Designing a helical minibinder against the sigma factor SigW

How does a small protein hold on to a surface that is part grease and part charge? This site on the ECF RNA polymerase sigma factor SigW, from Bacillota, posed that problem by mixing aromatic and aliphatic side chains with acidic ones. Covering hydrocarbon releases water favorably, but covering a charge is costly unless it finds a partner.

The target sequence was: MKDLNIPYIAGLVIRAQHSDSDAFAELYALTYNKVYNYTRHYLRDDFLAQDAMQEVYILALKNIGKLNDPTVFIAWLNRICFHVCYDMTQKNRPQNDCQVLSQEILDILQDPHLDANPELHYQQKDEYSRLAEALEQLPFNEKQVLIMRYYNDMKLEEIAAAMEISRSSVKRYIASGQEHLKESMKG

The starting design, a three-helix minibinder of 90 residues, was: DREFLRLFFRALGNFLFALEGLRRGRISEEEIYRLIRYYVRRFEEFGGRYDFRYFLRMMYRAAVLVFPELRPVIERFMRFFEEELERVFR

The predicted pose of the binder on its target:
Amino acid sequence: MKDLNIPYIAGLVIRAQHSDSDAFAELYALTYNKVYNYTRHYLRDDFLAQDAMQEVYILALKNIGKLNDPTVFIAWLNRICFHVCYDMTQKNRPQNDCQVLSQEILDILQDPHLDANPELHYQQKDEYSRLAEALEQLPFNEKQVLIMRYYNDMKLEEIAAAMEISRSSVKRYIASGQEHLKESMKG
Amino acid sequence: DREFLRLFFRALGNFLFALEGLRRGRISEEEIYRLIRYYVRRFEEFGGRYDFRYFLRMMYRAAVLVFPELRPVIERFMRFFEEELERVFR
Repeated sequence: MKDLNIPYIAGLVIRAQHSDSDAFAELYALTYNKVYNYTRHYLRDDFLAQDAMQEVYILALKNIGKLNDPTVFIAWLNRICFHVCYDMTQKNRPQNDCQVLSQEILDILQDPHLDANPELHYQQKDEYSRLAEALEQLPFNEKQVLIMRYYNDMKLEEIAAAMEISRSSVKRYIASGQEHLKESMKG
Repeated sequence: DREFLRLFFRALGNFLFALEGLRRGRISEEEIYRLIRYYVRRFEEFGGRYDFRYFLRMMYRAAVLVFPELRPVIERFMRFFEEELERVFR
């Protein structure tokens, strides 16, 4: 499902490639909720997800000048999201950085002259749906391929590149993931 | 370089999170001014990079795009942020 105007985003990308900070800020504003939701879903930890989102945009800022086709910015960003989250799960990313970030907010809000106890969480319950629950029960590769295909609107070749698997494996995971979803949704 | 960018995007994310709290009545303007002072101190630790206007412009634009109804208060916050950074890096 596409929520974004591709020609408009491509224009922003071209401006950002020429150091237009307003254009990059707009790209960030248009995408940061989706990036955060992706990393939160992948990592299942709000603090790790915030850390992953920061890394995604650092990489995007540093590398946007190398993007040859501005019209594929969203797919390119999603590929960065996948690799950042994958690396974090392989490297046992320390939760201390995310907790320090949250503690930084709490420390600021807990002024010594004020007894602050705001619930800085969070728990934005985007929703419980039968589909979300069924997706959670899928084997990892099936879940990730379906998310990339249908939430992120990635083409099969882009998914294959992002996950470093063959296109035939992507097709197989889509087919088996759809079958498992049909079984889970059967009511 | 990476450490500076990490600090900047952390500041941007926390600023947007704090603005959502302000919109919902969970965070006061004074708490956001304290957040800004905290990040001014963190940027000072990176030394005298006086060319922070690029990054403050990005922060301003992103905040206004996400919270257009908060534009007047965002302008006050960003003016304060800029003034504090200029004071520190003089």

Every structure here was computed, and every binding effect was judged from those models, without measurement. A script made each mutant from the best design so far, which I will call the baseline. Mutations always refer to the binder.

We began with A62E, in helix 3, where alanine had only grazed the target's A25, Y28 and A29. With this mutation, predicted binding weakened sharply. The mutant could not be placed reliably on the target. Glutamate probably brought too much bulk and an unpaired charge to a close, nonpolar approach.

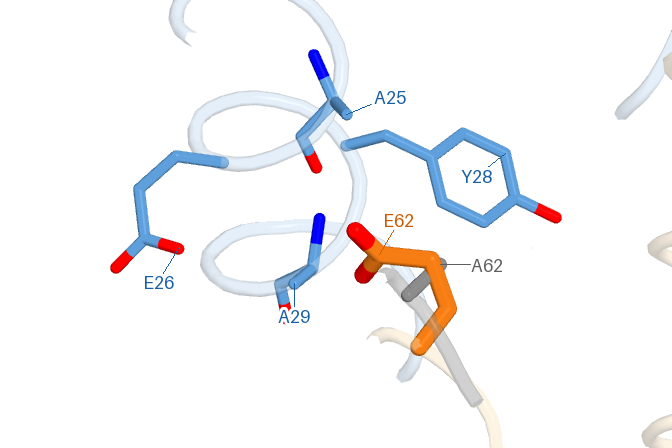
A62E near the target's A25, E26, Y28 and A29, with the old side chain gray, the new one orange and target residues blue. Dashes in these pictures mark polar contacts in a single prediction; some don't hold up in repeat predictions, and the text doesn't count them.

Next came F9R and F17A together, in helix 1. F9 had nestled among the target's F24, Y28, Y57, I58 and L61, while F17 had rested on its L120. The mutant was predicted to associate far less readily than the baseline, and no trustworthy pose emerged. Burying arginine in a hydrophobic pocket was a plausible cause, though the two effects could not be separated.

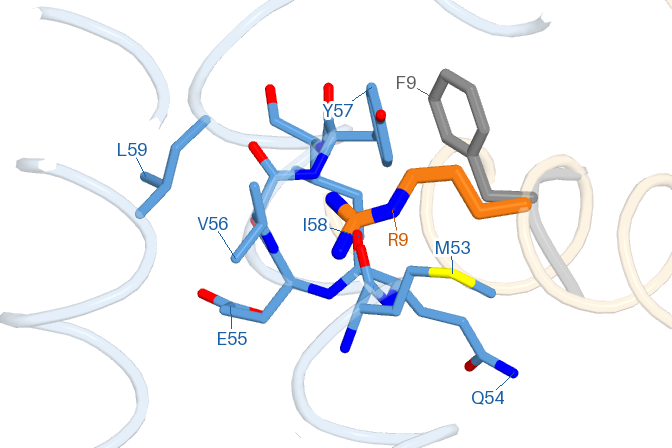
F9R laid onto the earlier design's pose, near the target's Q54, Y57 and I58.

F9M changed that same pocket residue alone. Carrying it, the modelled complex appeared much less stable. Methionine touched the target's Q54, Y57 and L61 but missed F24, Y28 and I58. Being hydrophobic was apparently not enough without the ring's breadth.

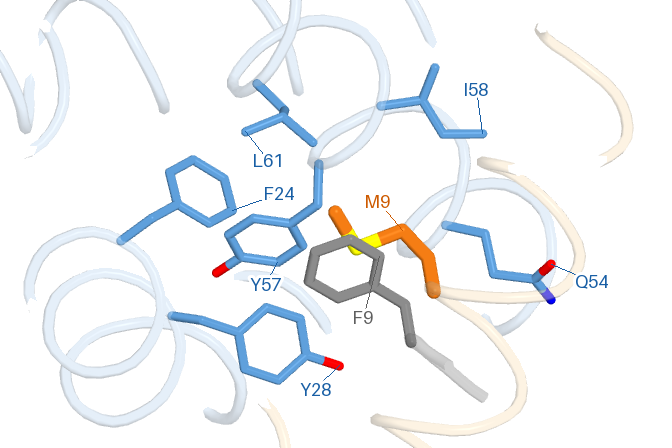
F9M among the target's F24, Y28, Q54, Y57, I58 and L61.

R57F, in helix 3, replaced an arginine that lay against the target's D22 and formed a salt bridge with it. With R57F, computed binding fell steeply. Phenylalanine still leaned on D22, but probably covered the carboxylate without compensating its charge.

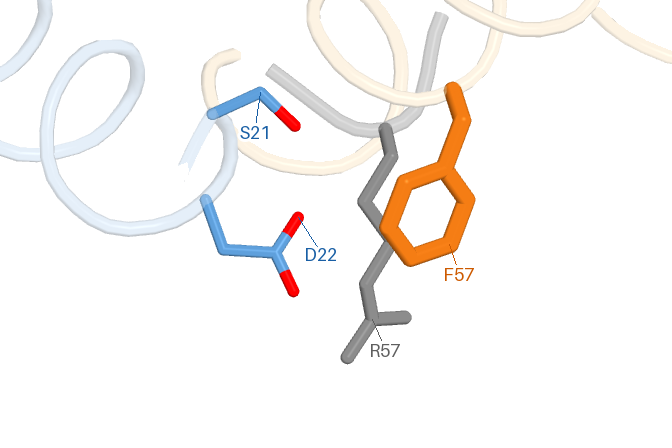
R57F beside the target's S21 and D22.

L5F enlarged a helix 1 leucine that had sat against the target's I58 and K62. This mutant was expected to associate much less readily. The ring kept I58 and traded K62 for L61, while across the interface the binder's M58 lost the target's S21. The extra bulk may have disturbed how the helices were seated.

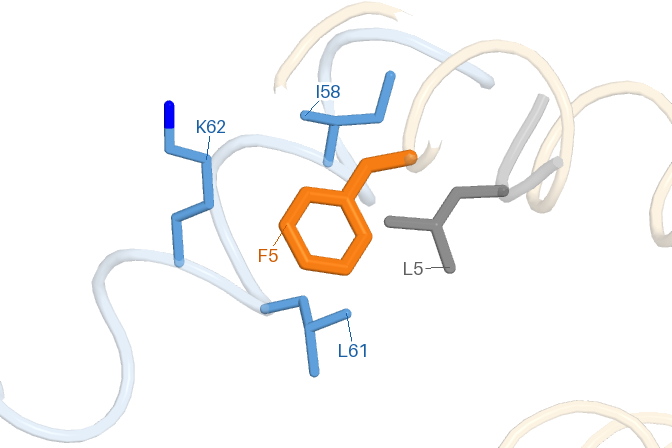
L5F near the target's I58, L61 and K62.

F55Y added a hydroxyl to a helix 3 ring that just brushed the target's L61. Carrying it, the predicted complex appeared more stable, and this mutant became the baseline. Tyrosine made equally little contact, but the binder's R26 gained a salt bridge to the target's D111, and its A62 settled onto the target's A25. Any benefit seemed indirect, since the local contacts did not explain it.

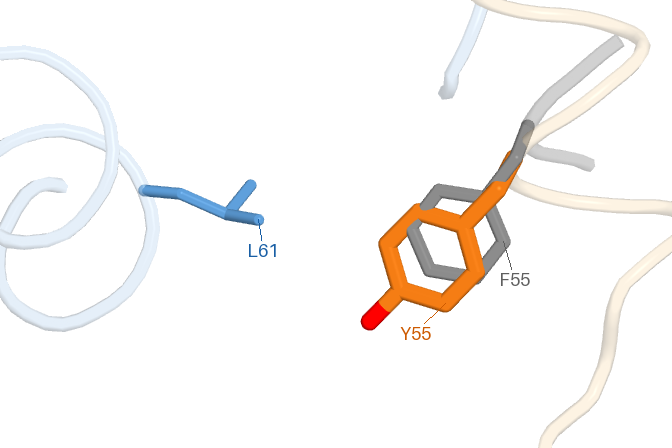
F55Y beside the target's L61.

F9M was then tried on this new background, where the phenylalanine also touched the target's Q54. With the mutation, predicted binding again weakened greatly. Methionine retained I58 this time but still missed the target's F24 and Y28, suggesting that those aromatic neighbors were important.

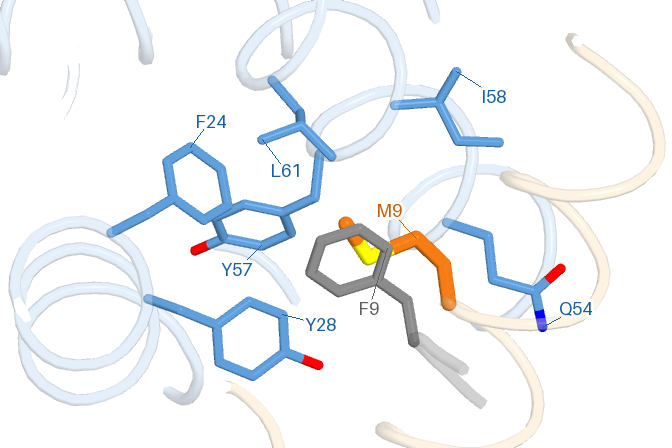
F9M in the F55Y background, among the target's F24, Y28, Q54, Y57, I58 and L61.

R57Y revisited the arginine paired with the target's D22. The mutant was computed to associate far less readily than the baseline. Tyrosine lay against D22 and hydrogen-bonded to it, and the binder's R61 took up a salt bridge there, but the R26 bridge and the contacts of R61 and A62 with the target's A25 disappeared. Both aromatic replacements thus pointed to a preference for positive charge at position 57 itself.

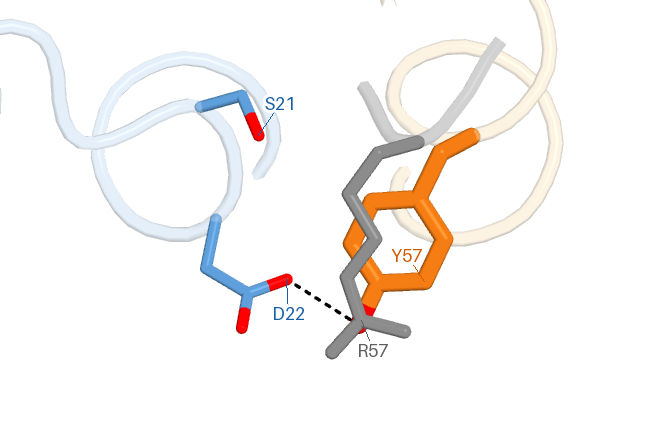
R57Y beside the target's S21 and D22.

E31L, in helix 2, replaced a glutamate with no lasting target contact. Carrying it, the modelled complex appeared about as stable as the baseline, which was retained. Leucine reached the target's I105, but this presumably peripheral contact brought no clear gain.

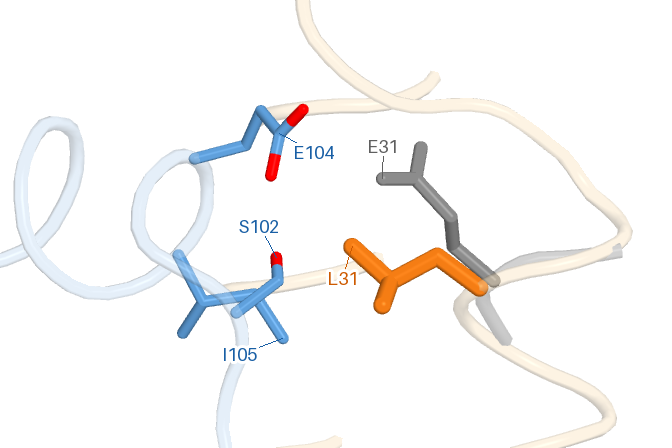
E31L near the target's S102, E104 and I105, with the old binder laid onto the new pose.

F17N put a small amide in place of the helix 1 ring that now rested on the target's L109. With F17N, predicted binding improved, and the mutation was carried forward. Asparagine merely skimmed the target's Q50, and the pose shifted, giving up the R26 bridge, the A62 contact and a hydrogen bond from the binder's R10 to the target's Q54. Removing the ring may have allowed a better overall fit, although these losses did not account for the gain.

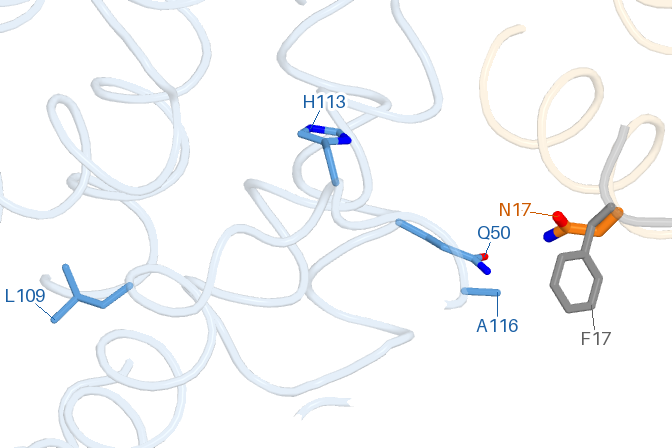
F17N with the target's Q50, L109, H113 and A116.

R10S and E45Q arrived together. R10, in helix 1, had lain against the target's Q54, while E45, in helix 2, had no persistent contact. The double mutant was predicted to associate more readily and became the baseline. Serine hardly reached Q54, and glutamine stayed clear of the target. Shedding a long side chain or a negative charge might have helped, but neither mutation could be credited alone.

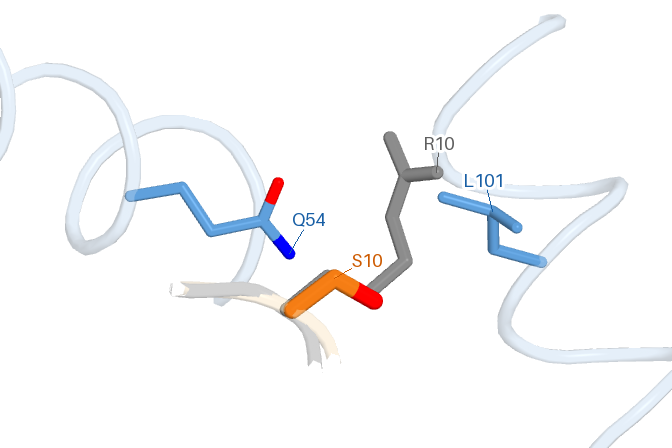
R10S near the target's Q54 and L101, with the old binder laid onto the new pose.

F9I was paired with Y38R. F9 still filled its pocket, and Y38, in helix 2, lay across the target's E104, I105 and I108. Carrying both, the computed complex appeared far less stable. Isoleucine lost the target's F24, Y28 and I58, and arginine held no steady contact, even with E104 in the vicinity. The pocket losses echoed F9M, so this mutant could not establish how much Y38 mattered.

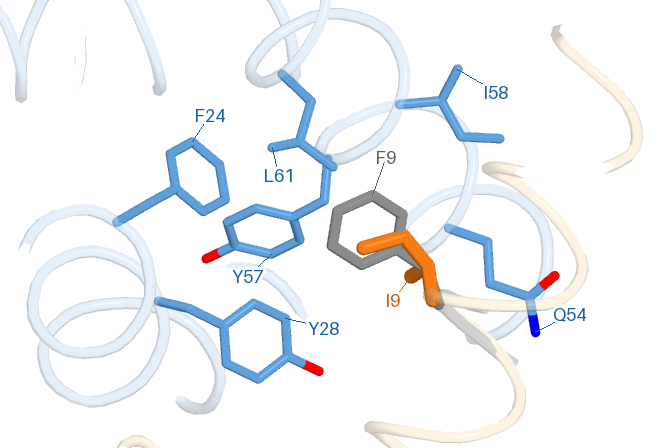
F9I among the target's F24, Y28, Q54, Y57, I58 and L61.

N14R lengthened a helix 1 residue that had touched the target's I105. With it, predicted binding held roughly steady, and the baseline stood. Arginine found no lasting partner, suggesting that the asparagine's contact contributed little.

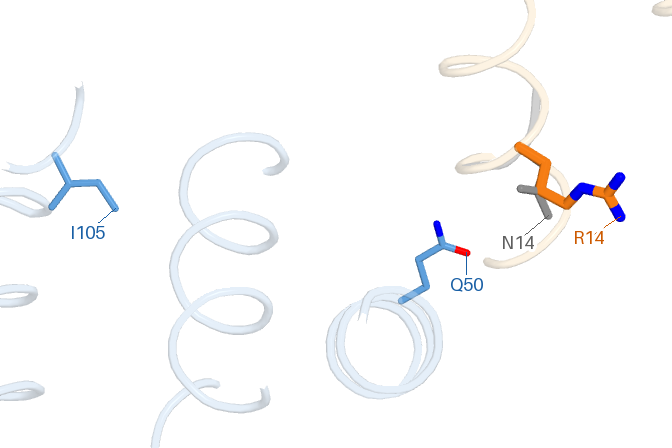
N14R near the target's Q50 and I105.

V66G removed a helix 3 side chain that had fitted against the target's A29 and Y32. The mutant was expected to associate much less readily. Glycine lost both neighbors and the pose moved. The valine probably anchored this end of the interface, and glycine may also have loosened the helix.

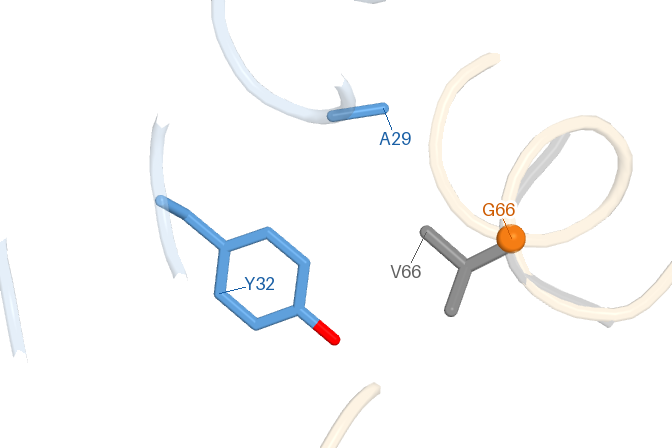
V66G beside the target's A29 and Y32.

E31H returned to the helix 2 glutamate, which by now faintly touched the target's L109 and Q110. Carrying it, the modelled complex appeared as stable as before, and the mutation was not kept. Histidine met the target's D111, and the binder's R26 and I27 reached its L114. As with leucine, added contact at this apparent rim made little difference.

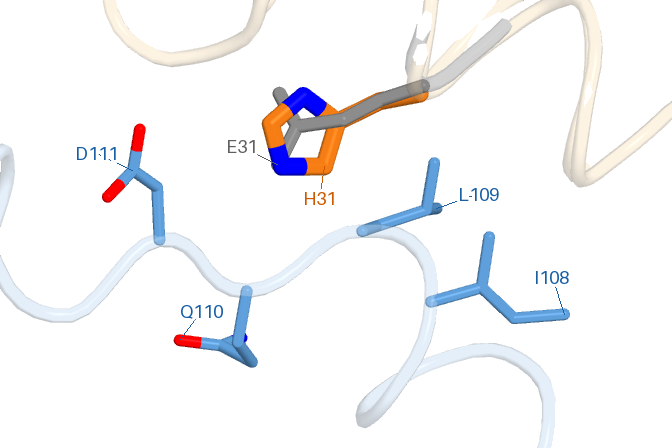
E31H near the target's I108, L109, Q110 and D111.

L35K put a charge into helix 2, where leucine had rested on the target's I105. With L35K, computed binding was essentially unchanged, so the baseline stayed. Lysine made no sustained contact and could presumably turn toward water, while the binder's other contacts with I105 may have sufficed.

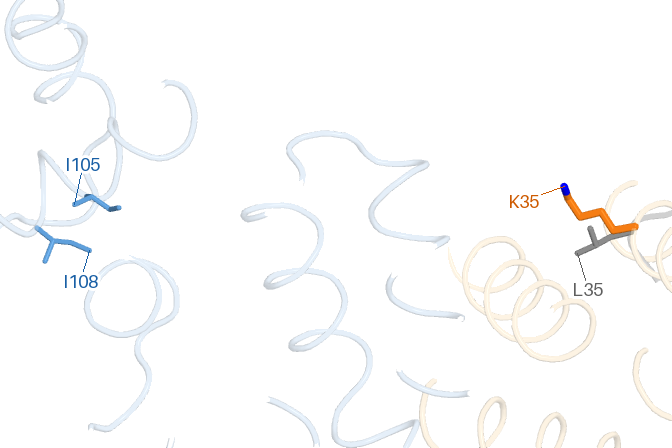
L35K near the target's I105 and I108.

The best design overall carried F55Y, F17N, R10S and E45Q. It was predicted to bind far better than the start, with a confidently modelled interface.

Its sequence was: DREFLRLFFSALGNFLNALEGLRRGRISEEEIYRLIRYYVRRFEQFGGRYDFRYYLRMMYRAAVLVFPELRPVIERFMRFFEEELERVFR

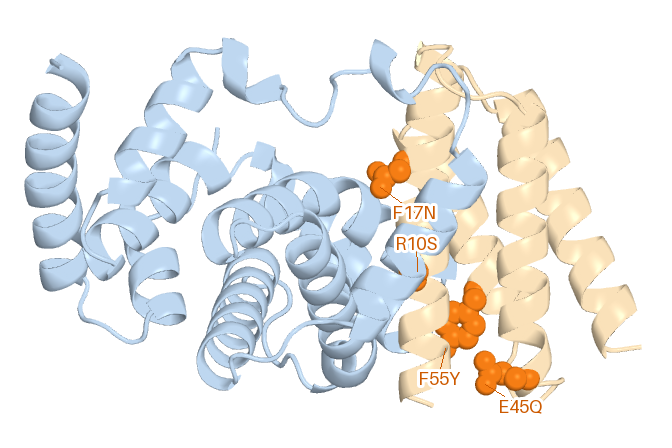
The whole final complex, with the target pale blue, the binder pale orange and side chains that differ from the start as orange spheres.

So what did this target want? The predictions favored phenylalanine at binder position 9, reaching the target's F24 and Y28, and leucine at 5 against its I58 and K62. On helix 3 they favored arginine at 57 for the target's D22, a small alanine at 62, and valine at 66 against its A29 and Y32. The binder's Y38 on the target's I105 patch, and bridges from its R2 and R6 to E55 and from its R42 to E104, were also present, though never tested alone.

Around that core, the predictions favored tyrosine at binder position 55, asparagine at 17, and serine at 10 together with glutamine at 45, while 14, 31 and 35 tolerated the changes tried. They argued against putting charge into the tight nonpolar contacts, replacing the ring at 9, enlarging 5, stripping 66, or facing the target's D22 with an aromatic ring in place of arginine.